# Fitting a helical minibinder to bacterial single-stranded DNA-binding protein

A surface that mixes charged, polar and aromatic side chains poses a chemical problem: a binder must cover greasy patches without stranding polar groups away from water. Our target, a bacterial single-stranded DNA-binding protein, presents such a mixture across its strands and loops. All structures here are computed, so every effect on binding is a prediction.

Target: MAGSFNKVILLGNLTRDVELKSTQSGQSVANIGLAVNRRWRTPDGEQREETTFIDCEAWGKTAEMIAQYFSKGRPVLLEGRLRLDTWQDKDSGQNRSKLKVLVENFSFVDSKPGAGGGGGGGGDSHGGASRPARPTRPQTQSEPGISEDDIPF

Starting binder: SFEELDREAEREFRRLMGNDYDPDVMVFAGYAAYLRKLGYSEEEAVDMAVEAYNLFYPSEKEEKKLREILRKVLRSDRARKLYEEVMEEFLAQ

Folding the sequences together gives this model.
Amino acid sequence: MAGSFNKVILLGNLTRDVELKSTQSGQSVANIGLAVNRRWRTPDGEQREETTFIDCEAWGKTAEMIAQYFSKGRPVLLEGRLRLDTWQDKDSGQNRSKLKVLVENFSFVDSKPGAGGGGGGGGDSHGGASRPARPTRPQTQSEPGISEDDIPF
Amino acid sequence: SFEELDREAEREFRRLMGNDYDPDVMVFAGYAAYLRKLGYSEEEAVDMAVEAYNLFYPSEKEEKKLREILRKVLRSDRARKLYEEVMEEFLAQ
């Protein structure tokens, strides 16, 4: 195979406030917990729900922006790739591994219609919805440490 | 508001757990409480929350202790009701 493709797109809610840290080299990193909910009906008509908890990691400006604009409970659209983290447990000496999502981009997500309160910035036709106050286009910026992109088709 | 509910739920979790308080377990205790609301049995809710925790934090907490914590939340009417509300607001965002 001439190439490979590794892409994840997730819409969910933050499980915790964003913890922004710095590496020894001074690079920003954020650990982001995401809960993704799924609802379906069984063949006999019962409704089911399942929540999947996904560990995500962002670097640099992306990490800083997510920490600035998002908090526990807030919805977000994340784009990224799967990365297998491996380490050796200091106590047992055993090799451990975990699949995480390396965040490459994010987008703001509007709340449900009517979820927000009264007016905010804007004209008298505000509608009063509590929506993200800062619309931005999706970021295309990649983290410096993730230059190993495949060519997807 | 979600923030006030979440703070109240955190205070109740601290009260219930004492020295066993672990903020990384809180969201999974909330998940278990929410599963109970959806009709899963206590045993089912605990099993599902433990599985989710272990996938997220592999090998970080002894499973027996984790189950004990989750059962404690589910068996406290106050904690369980608070976490049902928190999770409903959380998933409605």

Each trial changes the parent, the best binder so far.

## Helix 3 and the adjoining loop

The first trial is F56M, in helix 3, where Phe56 lies against target Gly33, Phe53, Ile54 and Asp55. The change is predicted to stabilize the complex and is kept. Met56 still touches target Phe53 and Ile54 and retains a backbone hydrogen bond to Lys98. A flexible chain may fit here more easily than a ring.

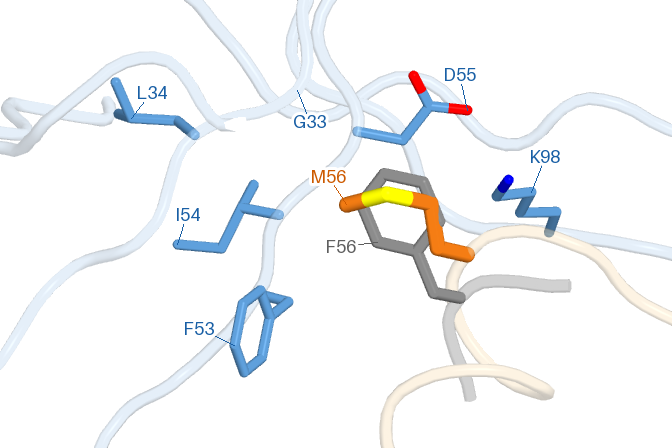
F56M near target Phe53, Ile54 and Asp55, with the old side chain gray, the new one orange and target residues blue. Each close-up shows one of several predicted models, with close polar atoms joined by dashes; the text follows the consensus of the predictions, so the two can differ.

S59G removes a loop serine that hydrogen-bonds to target Arg96. It ranks better and joins the parent. Gly59 only grazes target Asp89 and Arg96, so the benefit may come from backbone freedom.

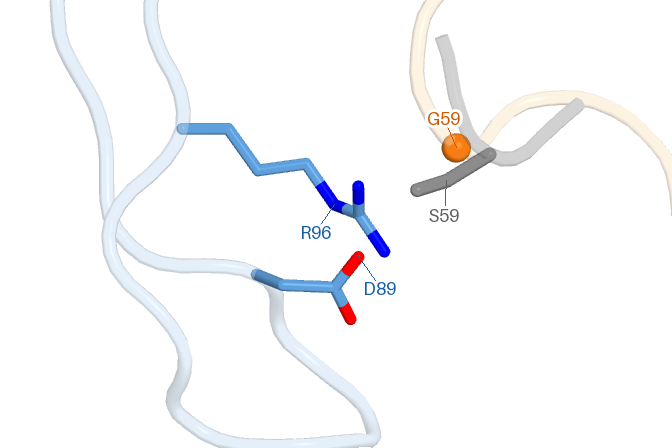
S59G beside target Asp89 and Arg96.

## Helix 5 and the tail

F90M replaces a helix 5 ring resting on target Asn13, Leu14, Thr15, Ala35 and Gly73. This is computed to be favorable and is carried forward. The binder shifts, and Met90 meets target Asn13, Thr15 and Lys72. Its backbone hydrogen-bonds to Asn13, perhaps helped by the slimmer side chain.

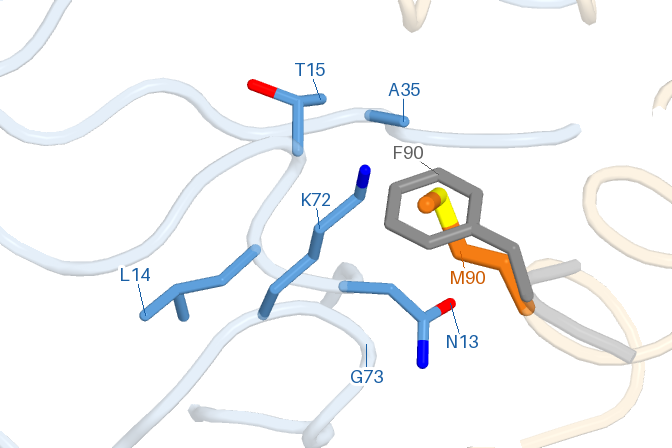
F90M among target Asn13, Thr15 and Lys72.

Next door, L91N changes a leucine that leans on target Asn37. We expect a much weaker binder, so Leu91 stays. Asn91 hydrogen-bonds to that asparagine, while binder Pro58 loses contact with target Lys98. The new bond probably cannot repay the lost nonpolar packing.

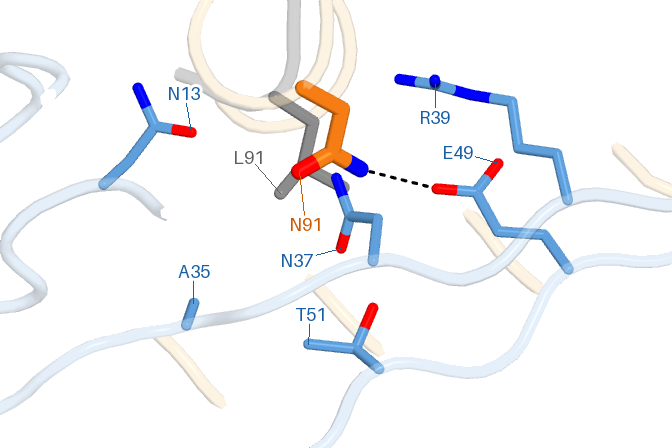
L91N beside target Asn37.

Q93E puts a charge on the terminal glutamine, which brushes target Asn13 and Pro75. The ranking hardly moves, and the parent stands. Glu93 finds no steady partner, suggesting that it contributes little.

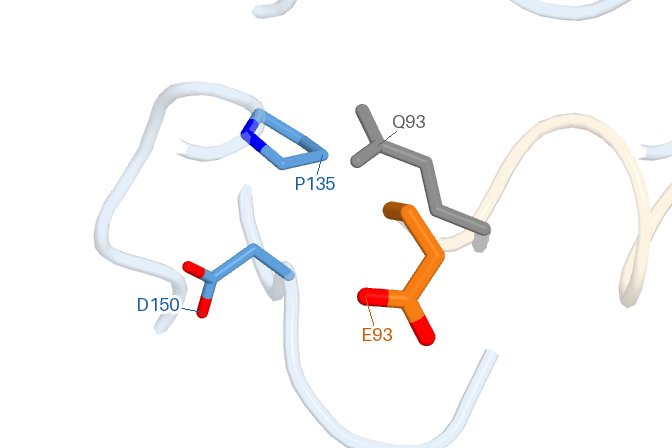
Q93E with target Pro135 and Asp150, the old binder overlaid on the new pose.

## Around the target's Phe53

M56K alters the methionine now covering target Phe53, Ile54 and Asp55. It is predicted to destabilize the complex greatly and is dropped. Lys56 forms a salt bridge with target Asp55 but leaves the other two, apparently a poor exchange for hydrophobic contact.

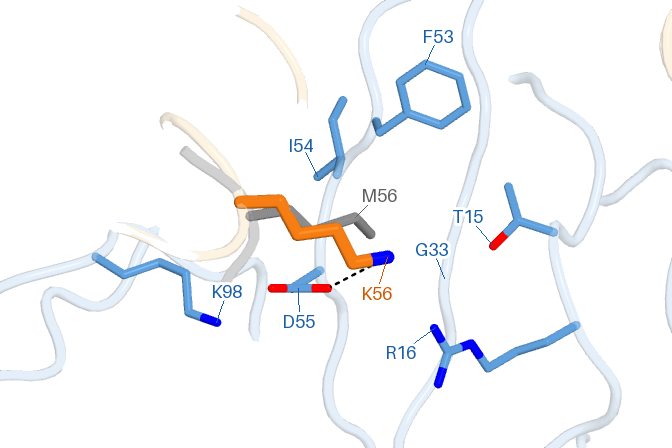
M56K near target Phe53, Ile54 and Asp55.

A52F enlarges a helix 3 alanine that sits against target Phe53. This ranks worse, and alanine remains. Phe52 also reaches target Thr52, but the ring may crowd a space suited to a methyl group.

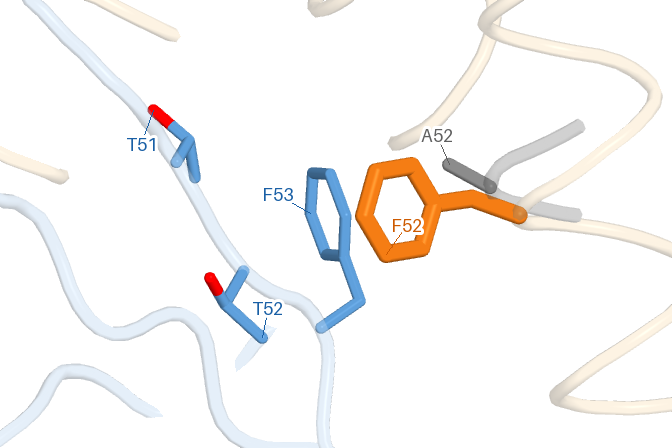
A52F beside target Thr52 and Phe53.

## The edges of the interface

Q93L revisits the glutamine lightly touching target Asn13 and Pro75. It is computed to be roughly neutral and is not adopted. Leu93 settles against target Leu11, Gly12 and Pro75, but binder Met90 stops packing against target Asn13, possibly cancelling the gain.

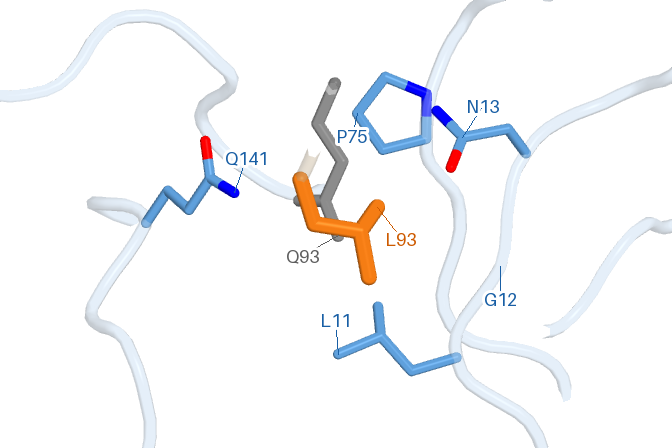
Q93L near target Leu11, Gly12 and Pro75.

The next trial combines D24G, F28H, P58G and L91F. In helix 2, Asp24 pairs with target Arg16 and Phe28 touches target Phe53. Loop residue Pro58 contacts target Trp87 and Lys98, and Leu91 meets target Asn37. The set ranks far worse and is discarded. The salt bridge disappears, His28 scarcely reaches the target's ring, and Gly58 trades packing for a backbone hydrogen bond to target Arg96. Phe91 keeps the leucine's contact. Several losses could contribute, and none is isolated.

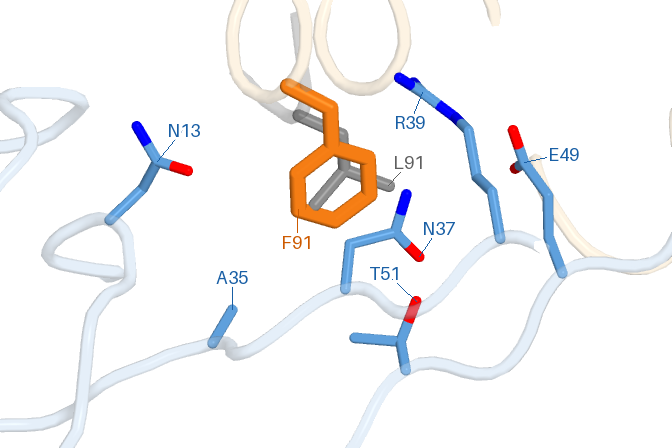
L91F near target Ala35 and Asn37.

V27P and Y57A change a helix 2 valine on target Thr15 and a loop tyrosine skimming target Arg16. Together they are computed to be strongly unfavorable, so neither is kept. Pro27 preserves the contact, and Ala57 grazes target Lys98. Proline may strain the helix, though losing the tyrosine could also matter.

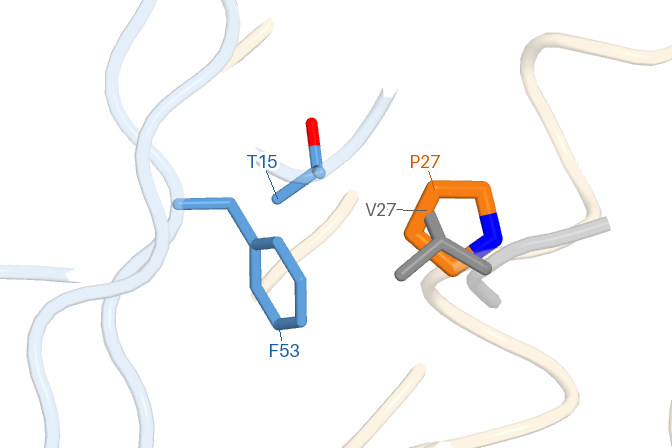
V27P with target Thr15 and Phe53.

F2Y, E3F and D6E in helix 1 come with L55R in helix 3. Phe2 touches target Lys72 and Gly73, Asp6 pairs with that lysine, Glu3 has no steady partner, and Leu55 brushes target Lys98. Predicted binding is about the same, and the parent remains. In a shifted pose, Glu6 preserves the salt bridge, Tyr2 keeps only target Gly73, and Phe3 and Arg55 make glancing contacts. These positions may simply be tolerant.

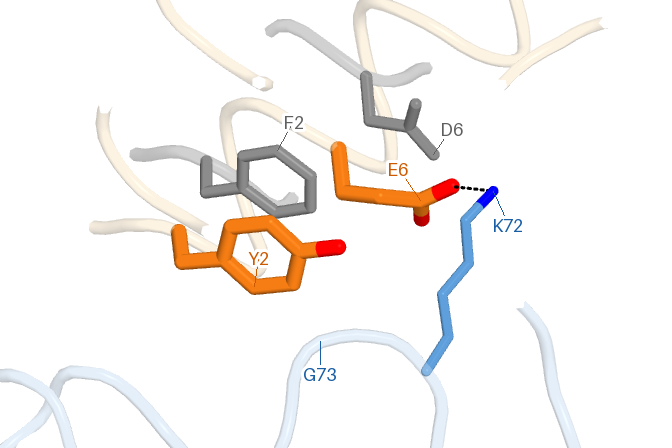
F2Y and D6E beside target Lys72 and Gly73.

## Helix 2 and its neighbors

Y31L replaces the helix 2 tyrosine lying across target Thr51 and Phe53. It ranks far worse and is set aside. The modeling cannot place this binder reliably, so its contacts are uncertain. The tyrosine's broad ring may help seat the helix.

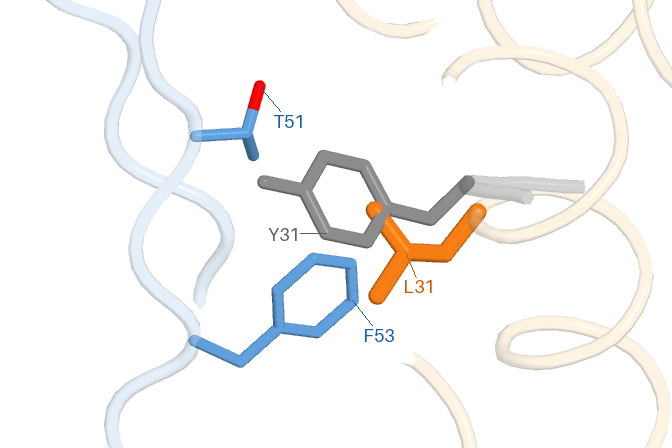
Y31L with target Thr51 and Phe53.

L38K changes a helix 2 leucine against target Glu49, while L91F again changes the leucine on target Asn37. The pair is expected to give a stronger binder and becomes the parent. The pose shifts, Lys38 forms a salt bridge with target Glu49, Phe91 keeps its contact, and Gln93 hydrogen-bonds to the target's Gly73 backbone. Charge pairing is a plausible contributor, but neither change is tested alone.

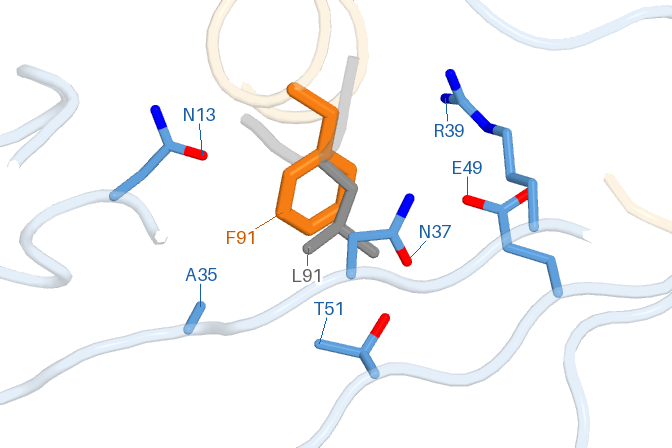
L91F near target Asn37 and Arg39.

M26E, V27I and F28M in helix 2 accompany L55S. Met26 and Leu55 graze target Lys72 and Lys98, respectively. Val27 now touches target Thr15 and Phe53, and Phe28 shares that ring. The group is predicted to stabilize the complex and is retained. As the binder shifts, Glu26 pairs with target Lys72, Ile27 keeps target Thr15, and Met28 keeps target Phe53. Ser55 stays peripheral, and binder Pro23 reaches target Arg16. The added salt bridge may help, though the four changes cannot be separated.

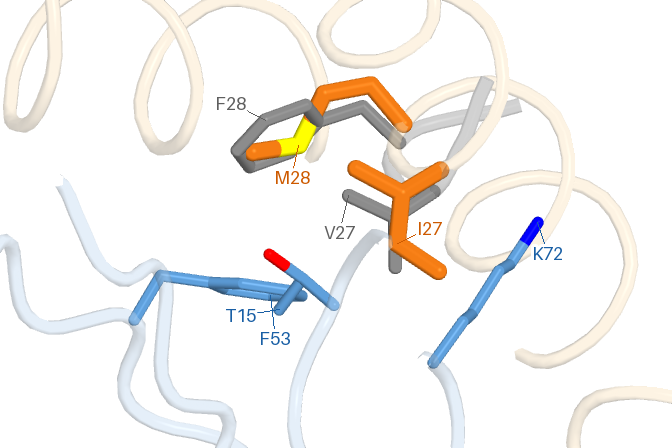
V27I and F28M near target Thr15 and Phe53.

M56L and P58I alter the methionine on target Phe53, Ile54 and Asp55 and the proline against target Trp87 and Lys98. The result ranks far worse and is dropped. The pose moves, and both new side chains only skim the target. Binder Tyr57 loses a hydrogen bond to target Arg16, and binder Asp24 approaches the like-charged target Asp55. Either branched side chain could be fitting poorly.

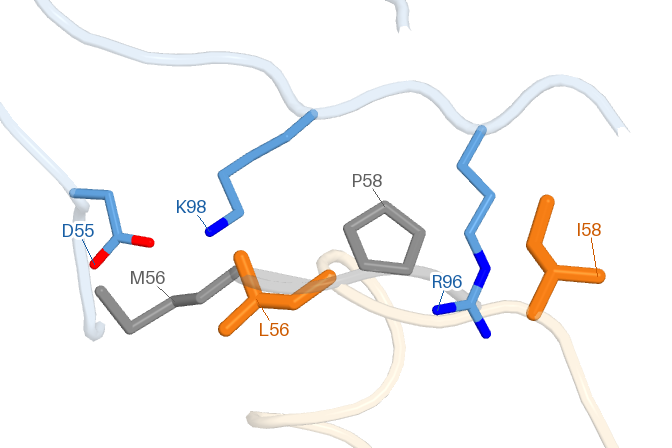
M56L and P58I near target Asp55, Arg96 and Lys98, the old binder overlaid on the new pose.

## What this target wants

The best design carries F56M, S59G, F90M, L38K, L91F, M26E, V27I, F28M and L55S. It ranks far better than the start, and its interface is predicted with confidence.

Final binder: SFEELDREAEREFRRLMGNDYDPDVEIMAGYAAYLRKKGYSEEEAVDMAVEAYNSMYPGEKEEKKLREILRKVLRSDRARKLYEEVMEEMFAQ

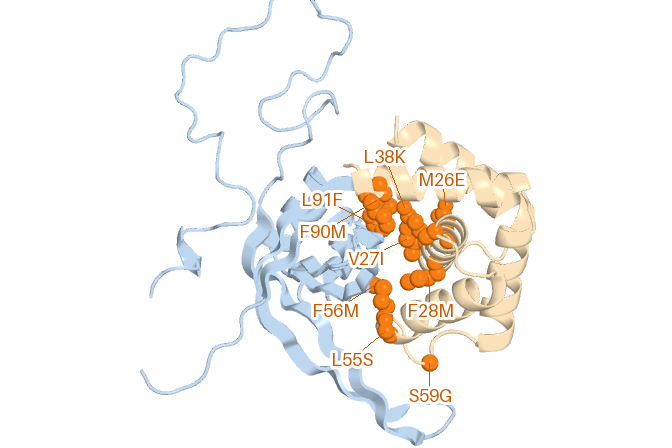
The final complex, with the target pale blue, the binder pale orange and changed side chains as orange spheres.

The predictions favor surrounding target Phe53 with well-fitted binder side chains: aromatic Tyr31, small Ala52 and flexible Met56, with Met28 alongside. They also favor methionine at binder position 90, near target Asn13, and a sizable nonpolar residue at 91, against target Asn37. In the binder's loop, glycine suits position 59, and Tyr57 and Pro58 look worth keeping, though neither is changed alone.

Around this packing, the best model matches charges: binder Asp6 and Glu26 with target Lys72, binder Asp24 with target Arg16, and binder Lys38 with target Glu49. Binder position 93 appears forgiving.

The predictions argue against a bulky ring at binder position 52, leucine at 31, and giving up nonpolar packing at 56 or 91 for a single salt bridge or hydrogen bond.